Researcher: The target is an EthD domain-containing protein, or possibly one domain of it: MSRPLGLPSLTGRGGTHGPPATLDHHAGNDTQQAHDAFLRIATNRRERTMIKVSILYPYREGGRFDVDYYCGTHMPLAAKLFGAALKGWSVDIGINAGPPGSPPPFVAAGHFLFDTADAFYEVFKPASDTLLADIPNYTDGGNGKILISEVKVTV

The starting binder is a nanobody, numbered sequentially along its chain: QVQLVESGGGSVQAGGSLRLSCAASGNTDDVSTFGWFRQAPGKEREGVAALNVQFGLTYYADSVKGRFTVSLDNAKNTVYLQMNSLKPEDTALYYCAALLGFGAKNYLDPNIYDYWGQGTQVTVSA

Co-folded model of the target and the binder:
Amino acid sequence: MSRPLGLPSLTGRGGTHGPPATLDHHAGNDTQQAHDAFLRIATNRRERTMIKVSILYPYREGGRFDVDYYCGTHMPLAAKLFGAALKGWSVDIGINAGPPGSPPPFVAAGHFLFDTADAFYEVFKPASDTLLADIPNYTDGGNGKILISEVKVTV
Amino acid sequence: QVQLVESGGGSVQAGGSLRLSCAASGNTDDVSTFGWFRQAPGKEREGVAALNVQFGLTYYADSVKGRFTVSLDNAKNTVYLQMNSLKPEDTALYYCAALLGFGAKNYLDPNIYDYWGQGTQVTVSA
Repeated sequence: MSRPLGLPSLTGRGGTHGPPATLDHHAGNDTQQAHDAFLRIATNRRERTMIKVSILYPYREGGRFDVDYYCGTHMPLAAKLFGAALKGWSVDIGINAGPPGSPPPFVAAGHFLFDTADAFYEVFKPASDTLLADIPNYTDGGNGKILISEVKVTV
Repeated sequence: QVQLVESGGGSVQAGGSLRLSCAASGNTDDVSTFGWFRQAPGKEREGVAALNVQFGLTYYADSVKGRFTVSLDNAKNTVYLQMNSLKPEDTALYYCAALLGFGAKNYLDPNIYDYWGQGTQVTVSA
């Protein structure tokens, strides 16, 4: 009875049997189906997690945030400066807080994806003067909030 | 509403060292940058050093690079200016300042800062 294949050795078999030595190797066809399902789950759950850097701009009544400049100039500038280390970016523009029509807690959020936090810091340090000096071109202030986070699940 | 209180000033001979402290209180979570400024008699206030706390970035005037170091103790909400190899031309009233804004072209520009301390005197004798 050979079964190397069809199934990686993730499957055990008992013989059978349980505590007996046939703990072995032999898992029957039911084990193959479970093994295949596990592999699909394991493949979908990558163990290498990405790092997201989020720049959150608090909403200020009467504050200014130039969305076209941020999306069309500042974020592309950041992407160019970060180069190959940057694995993706996105921008969210606040609509409201939980209640419809209420002021959003943040007017905008910029997000950057990296393989590691060190990869971010390595490219950010030489880019920082340029990027921070550009901020007044699209917003008139507010204390930006920085969140560096681990992306645990993406669906 | 941030309050800043400087301390640690005094008199020292040239070549000596001093460490200035700036105790911050109030709504300090909104501070993005702390700055150190100085004003000698008859001169305009000038930037000395700044620390952006969001990214840990530091800035120094050319006249103090390599001699002065700015740092922050988060637990005490206290910003320090370590001043080494002091010269008579470092004699001035030293101010701590706090910036709430995010981003600037020049963190050593006194005009961008929102809150100021009352100052501490540093005197360096030849």

Where do they meet?

Modeller: On the target's Gly142 to Gly144 loop and the helices and strands beside it. The binder's Asp29 and Gln54 hydrogen-bond to that loop. Its Phe55 lies against target Phe124 and Ile146, while CDR3 covers target Ile55, Tyr57, Ile135 and their neighbours. All structures and outcomes here are computed, and real binding may differ.

Researcher: Taking this design as the reference, what does G101F+F102M do in CDR3?

Modeller: The pair is predicted to be helpful and becomes the reference. Gly101 only grazed target Gly142, whereas Phe101 spreads over Ile135, Pro136 and Thr139 to Gly141. Met102 trades the old ring's contacts, including target Ile55, Tyr57 and Ile146, for Leu132 and Asn143. Binder Met102 and Leu100 gain backbone hydrogen bonds to Asn143, while Asp29 and Gln54 lose their bonds to it and Ala104 loses its bond to target Leu132. Broader coverage may explain the gain, but neither mutation can be credited alone.

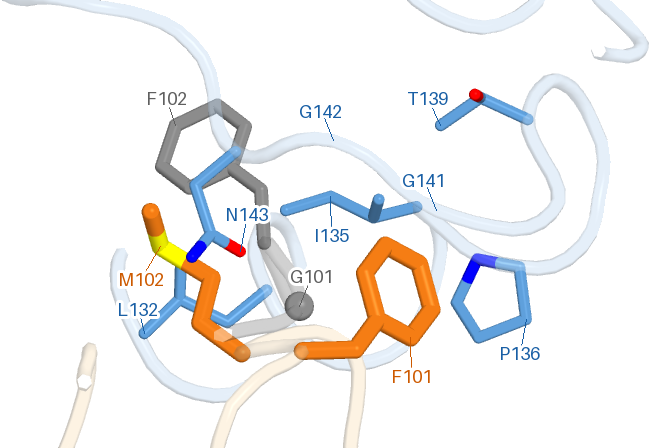
G101F+F102M near target Leu132, Ile135, Pro136 and Asn143, with old side chains gray, new ones orange and target residues blue. In every panel, a dashed line is a polar contact in that particular model; only those that persist from model to model count as bonds in the text.

Researcher: What about F101T at the next step?

Modeller: It is predicted to be harmless, with no real gain, so the reference stays. Of the patch under the ring, threonine keeps only target Gly141, and Met102 leaves Leu132. Hydrogen bonds to target Asn143 pass from binder Leu100 and Met102 to Asp29, Val31 and Gln54. These may compensate, so the ring appears dispensable.

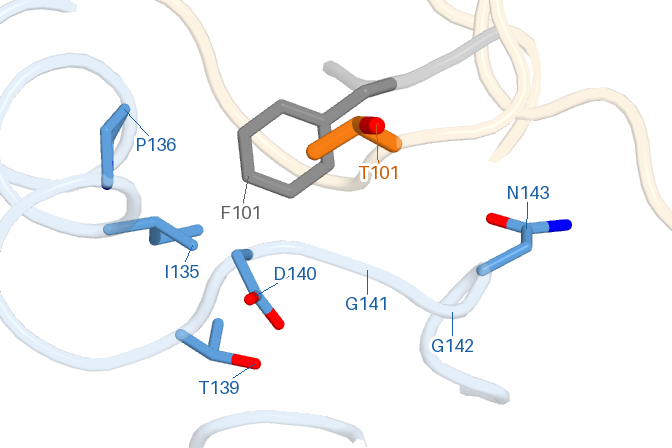
F101T beside target Ile135, Pro136 and Thr139 to Asn143.

Researcher: And G103S, further along CDR3?

Modeller: That mutation is predicted to be very harmful. Gly103 skims target Leu132, Ile135 and Pro136, and with serine the binder has no reliable placement. There may be no room for a side chain, or the loop may need a backbone shape that glycine adopts more easily.

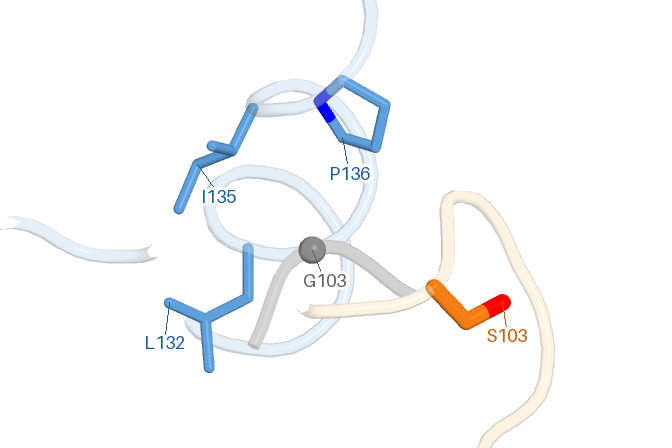
G103S with target Leu132, Ile135 and Pro136.

Researcher: How does its neighbour take A104W?

Modeller: The prediction is strongly harmful. Ala104 lightly touches target Leu132 and Ala133, and the tryptophan variant cannot be positioned with confidence. A large indole probably does not fit where the loop runs so close to the helix.

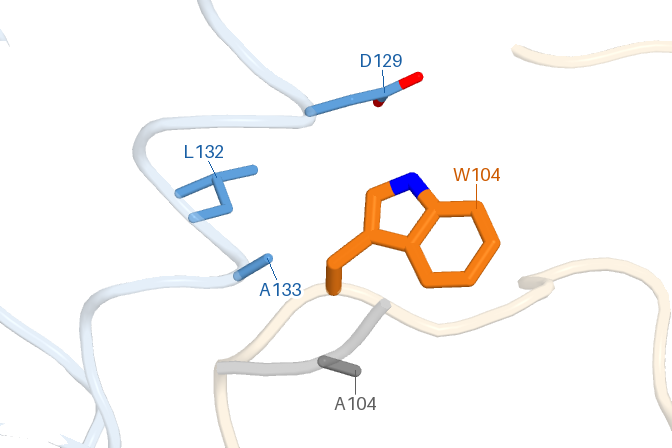
A104W by target Asp129, Leu132 and Ala133.

Researcher: Next is L57S+F101Q, in CDR2 and CDR3.

Modeller: Together they are predicted to be harmful. Binder Leu57 rests on target Phe124 and Ser128, while serine just brushes Ser128. Gln101 keeps Asp140 and Gly141 and bonds to the Gly141 backbone, but gives up Ile135, Pro136 and Thr139. Bonds to target Asn143 again move from CDR3 to CDR1. Since threonine is tolerated at 101, the lost leucine contact is a plausible cause, though this step does not isolate it.

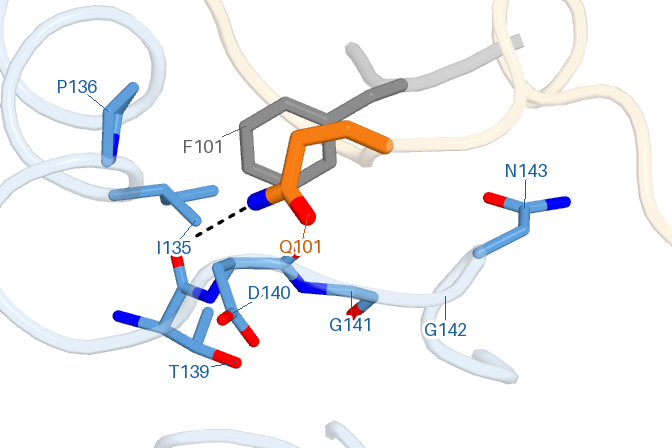
F101Q beside target Ile135, Pro136, Asp140 and Gly141.

Researcher: What happens with F101L+G103L?

Modeller: This combination is predicted to be very harmful, leaving no trustworthy complex. Leucine replaces both the ring over target Ile135 and Pro136 and the glycine beside Leu132. The serine result makes position 103 the likelier culprit, but Leu101 may contribute.

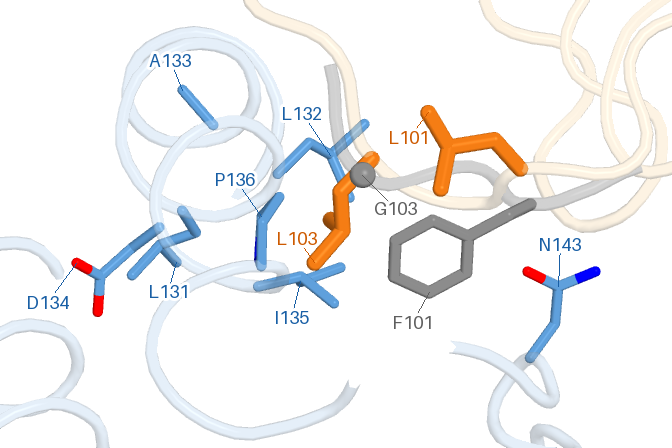
F101L+G103L laid onto the earlier design's pose, near target Leu132, Ile135 and Pro136.

Researcher: In CDR2, what does F55R do?

Modeller: Arginine is predicted to be severely harmful. The binder's Phe55 sits against target Phe124 and Ile146, and without it no dependable binding position emerges. Burying a charge among these nonpolar side chains would be costly, which likely explains the result.

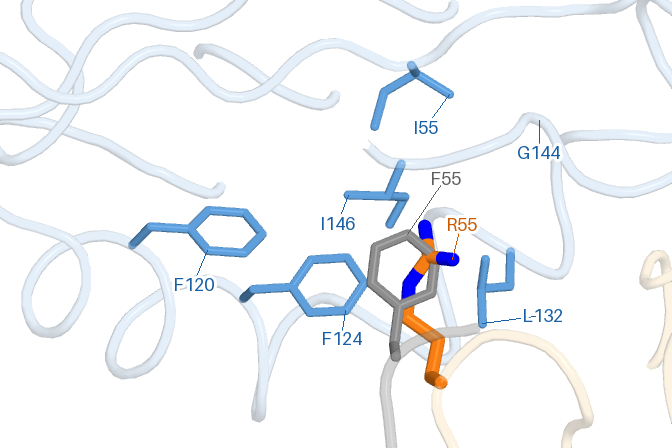
F55R among target Ile55, Phe120, Phe124 and Ile146.

Researcher: And V53A in the same loop?

Modeller: It is predicted to be helpful, and the reference now includes it. Neither valine nor alanine makes lasting contact with the target. Elsewhere, the backbone of binder Asp29 gains hydrogen bonds to target Asn143 and Lys145, and that of Val31 to Asn143. Leu100 and Met102 lose their bonds to Asn143, and Met102 leaves target Leu132. A smaller residue may let the loops settle differently, but similar exchanges bring no gain in earlier steps, so contacts do not fully explain this.

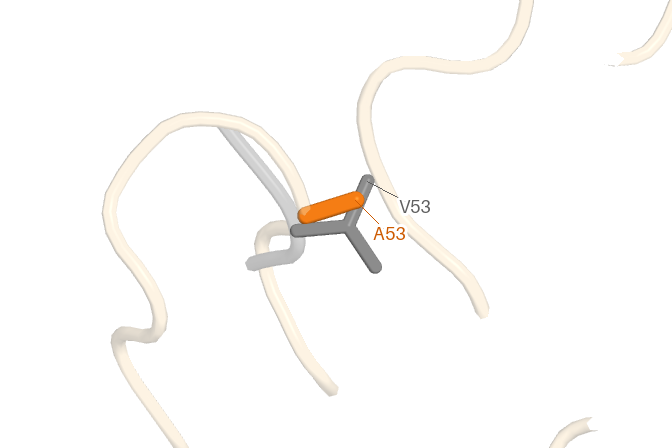
V53A, with no target residue close enough to be drawn.

Researcher: Moving to CDR1, how does S32R fare?

Modeller: A very harmful effect is predicted. Ser32 nestles against target Asn143, whereas the arginine variant has no convincing placement. The long, charged side chain may crowd the binder groups gathered around that asparagine.

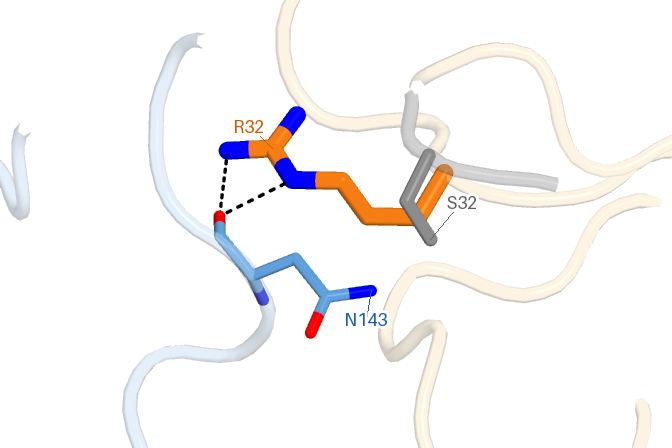
S32R next to target Asn143.

Researcher: What about K105V in CDR3?

Modeller: Valine there is predicted to be strongly harmful. Lys105 leans on target Ala133, and after the mutation the binder's position is uncertain. A short, branched residue might lack the reach or distort the loop, but this modest contact hardly explains so large an effect.

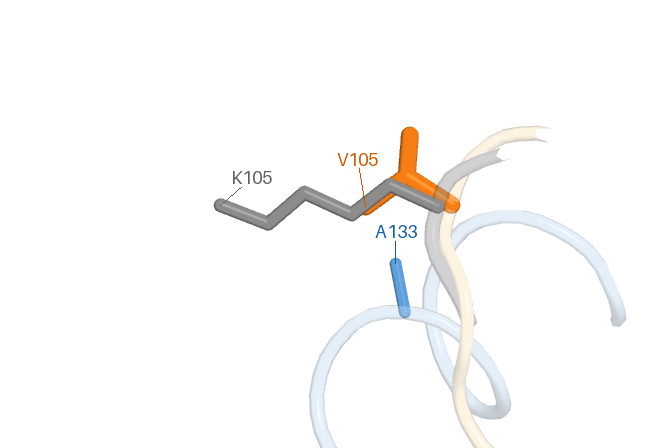
K105V next to target Ala133.

Researcher: Suppose CDR1 takes D30F+V31I.

Modeller: The pair is predicted to be very harmful. Asp30 grazes target Asn143 and the Val31 backbone bonds to it, but the variant yields no reliable arrangement. Extra nonpolar bulk or the lost charge could upset CDR1; this step cannot tell the mutations apart.

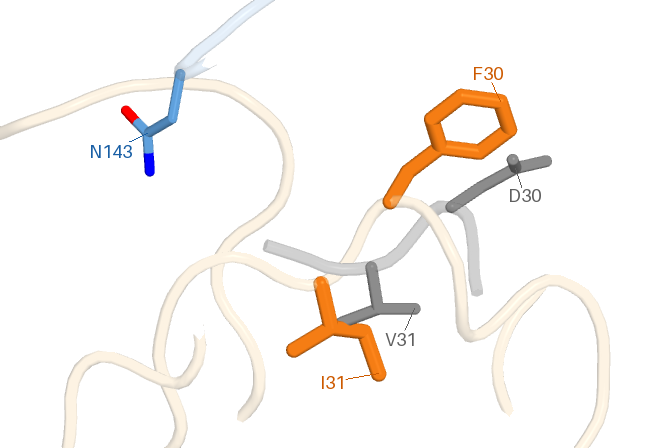
D30F+V31I near target Asn143.

Researcher: And S32T?

Modeller: That is predicted to be harmful, though less so than arginine. Threonine still touches target Asn143, but the binder shifts, and its Asp29, Val31 and Gln54 lose their hydrogen bonds to that residue. Both substitutions suggest a tight space, where even an added methyl group disturbs the neighbours.

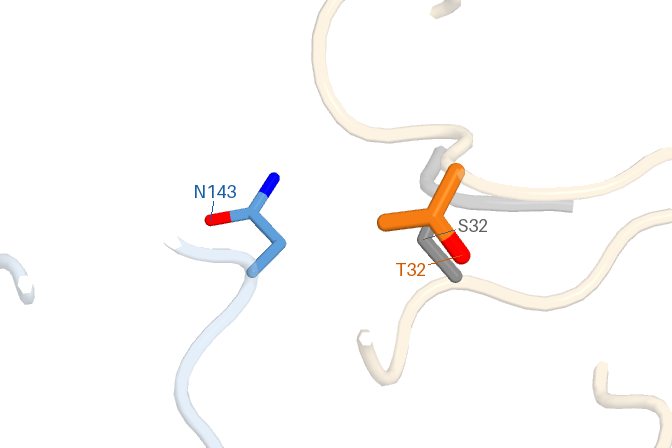
S32T against target Asn143.

Researcher: What comes of Q54F+G103F, in CDR2 and CDR3?

Modeller: They are predicted to be severely harmful. Gln54 bonds to target Asn143 and the Gly144 backbone and touches Ile146, while Gly103 lies close to the helix. With both rings, no credible complex forms. Phenylalanine cannot supply the amide's hydrogen bonds, and position 103 already looks intolerant, so either could be responsible.

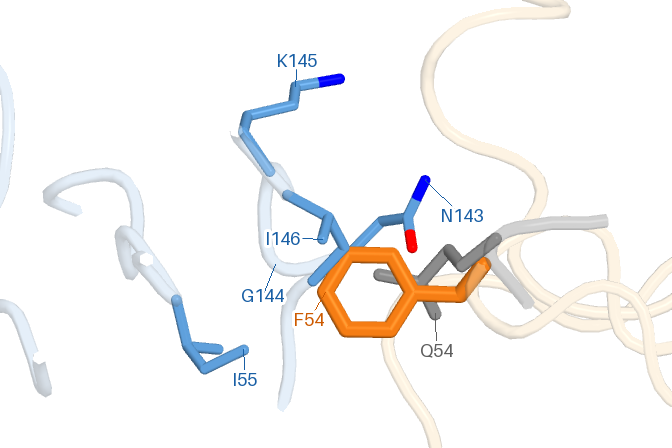
Q54F laid onto the earlier design's pose, by target Asn143, Gly144 and Ile146.

Researcher: How about D29H+Y107V, in CDR1 and CDR3?

Modeller: This step is predicted to be very harmful, with the binder's placement left unresolved. In the reference, the Asp29 backbone bonds to target Asn143 and Lys145, and Tyr107 lies against Leu132. Histidine keeps the backbone groups but removes a negative charge near the lysine, and valine has less reach than tyrosine. Their effects cannot be separated.

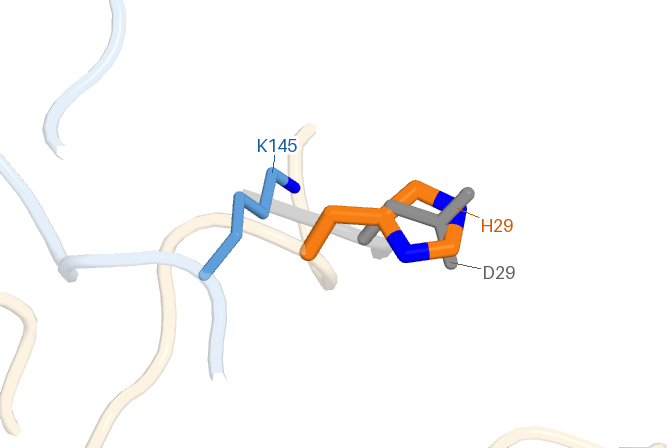
D29H near target Lys145.

Researcher: What does Q54N do?

Modeller: The shorter amide is predicted to be helpful and joins the reference. Like glutamine, Asn54 bonds to target Asn143 and the Gly144 backbone and touches Ile146, although it no longer presses against Asn143. Binder Phe55 now also reaches target Ile55. Dropping a methylene may let CDR2 sit closer while preserving its hydrogen bonds.

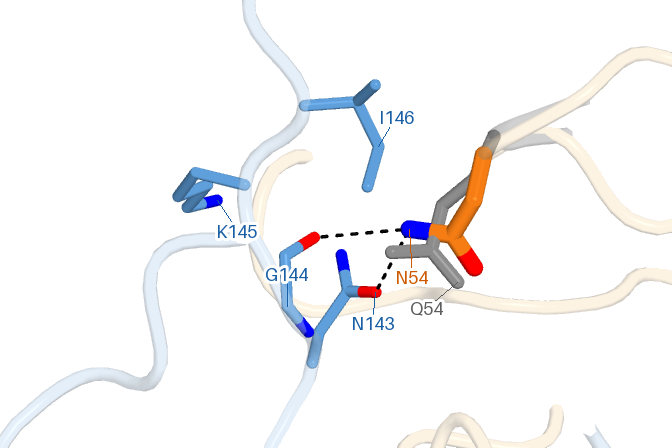
Q54N with target Asn143, Gly144, Lys145 and Ile146.

Researcher: And N54F from there?

Modeller: It is predicted to be strongly harmful. The ring touches target Asn143 but loses the amide's hydrogen bonds and the Ile146 contact. The binder shifts, and its Asp29 and Val31 lose their backbone bonds to the target. Leu100 and Met102 regain bonds to Asn143, and Met102 returns to Leu132, apparently without compensating. Position 54 seems to need a compact polar group.

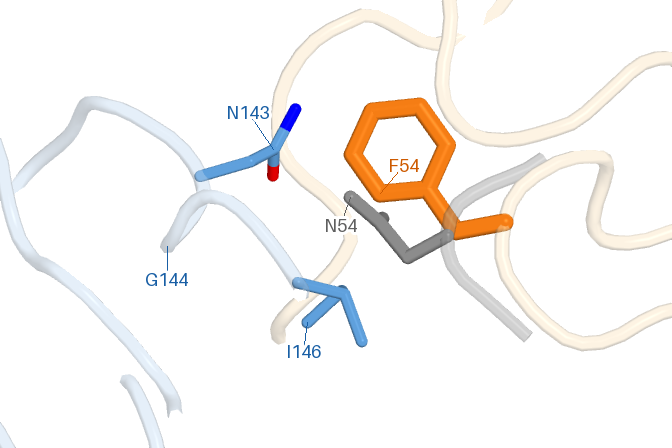
N54F with target Asn143, Gly144 and Ile146.

Researcher: What about V31I alone?

Modeller: The mutation is predicted to be harmless, leaving the design about level, and is not kept. Ile31 retains valine's backbone bond to target Asn143, which fits a contact that needs no particular side-chain group. Binder Leu100 adds a backbone bond to Asn143 without evident benefit. This points to D30F as the trouble in the earlier pair, although the reference has since changed.

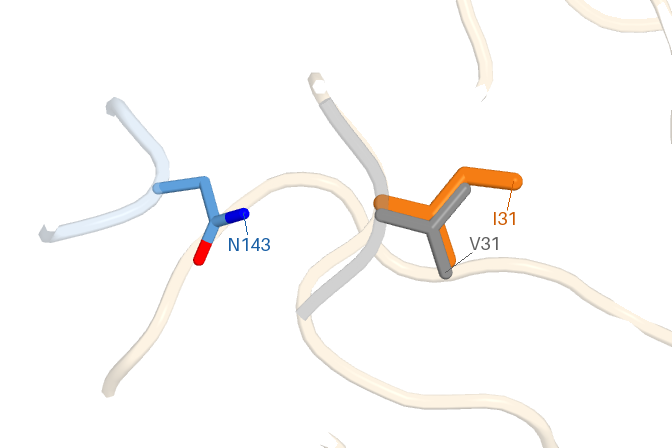
V31I next to target Asn143.

Researcher: Which design comes out best overall?

Modeller: The one carrying V53A+Q54N+G101F+F102M, predicted to be far better than the start, with a confidently modelled interface: QVQLVESGGGSVQAGGSLRLSCAASGNTDDVSTFGWFRQAPGKEREGVAALNANFGLTYYADSVKGRFTVSLDNAKNTVYLQMNSLKPEDTALYYCAALLFMGAKNYLDPNIYDYWGQGTQVTVSA

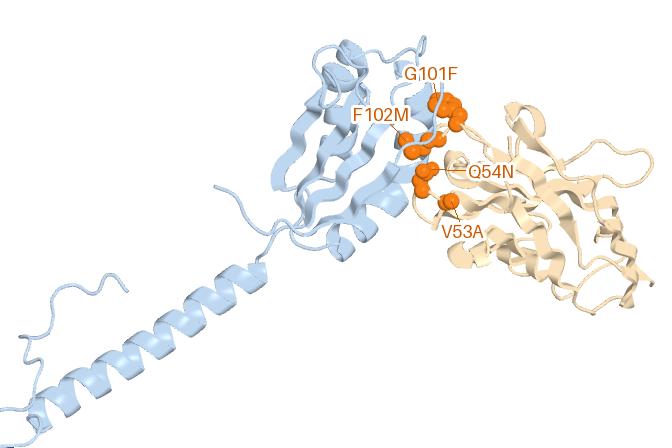
The whole final complex, with the target pale blue, the binder pale orange and side chains that differ from the start as orange spheres.

Researcher: So what does this target want from a binder?

Modeller: The predictions favor hydrogen bonds around target Asn143, flanked by nonpolar contacts. The binder supplies those bonds through the backbones of Asp29 and Val31 and an amide at 54, preferably asparagine. Small serine suits 32, and alanine beats valine at 53, away from direct contact.

For the nonpolar surface, they favor binder Phe55 against target Ile55, Phe120, Phe124 and Ile146, with Leu57 probably assisting at Phe124. In this design, Met102 lies against target Tyr57, Ile135 and Gly144 and shares a backbone bond with Gly142. Phe101 covers target Ile135 and Pro136, though threonine does about as well. Along the helix at target Leu132 and Ala133, they favor retaining Gly103, Ala104, Lys105 and, less certainly, Tyr107.

The changes to avoid, on these predictions, are added bulk at 32 or 104, a side chain at 103, a ring at 54 and probably 30, arginine at 55 and valine at 105.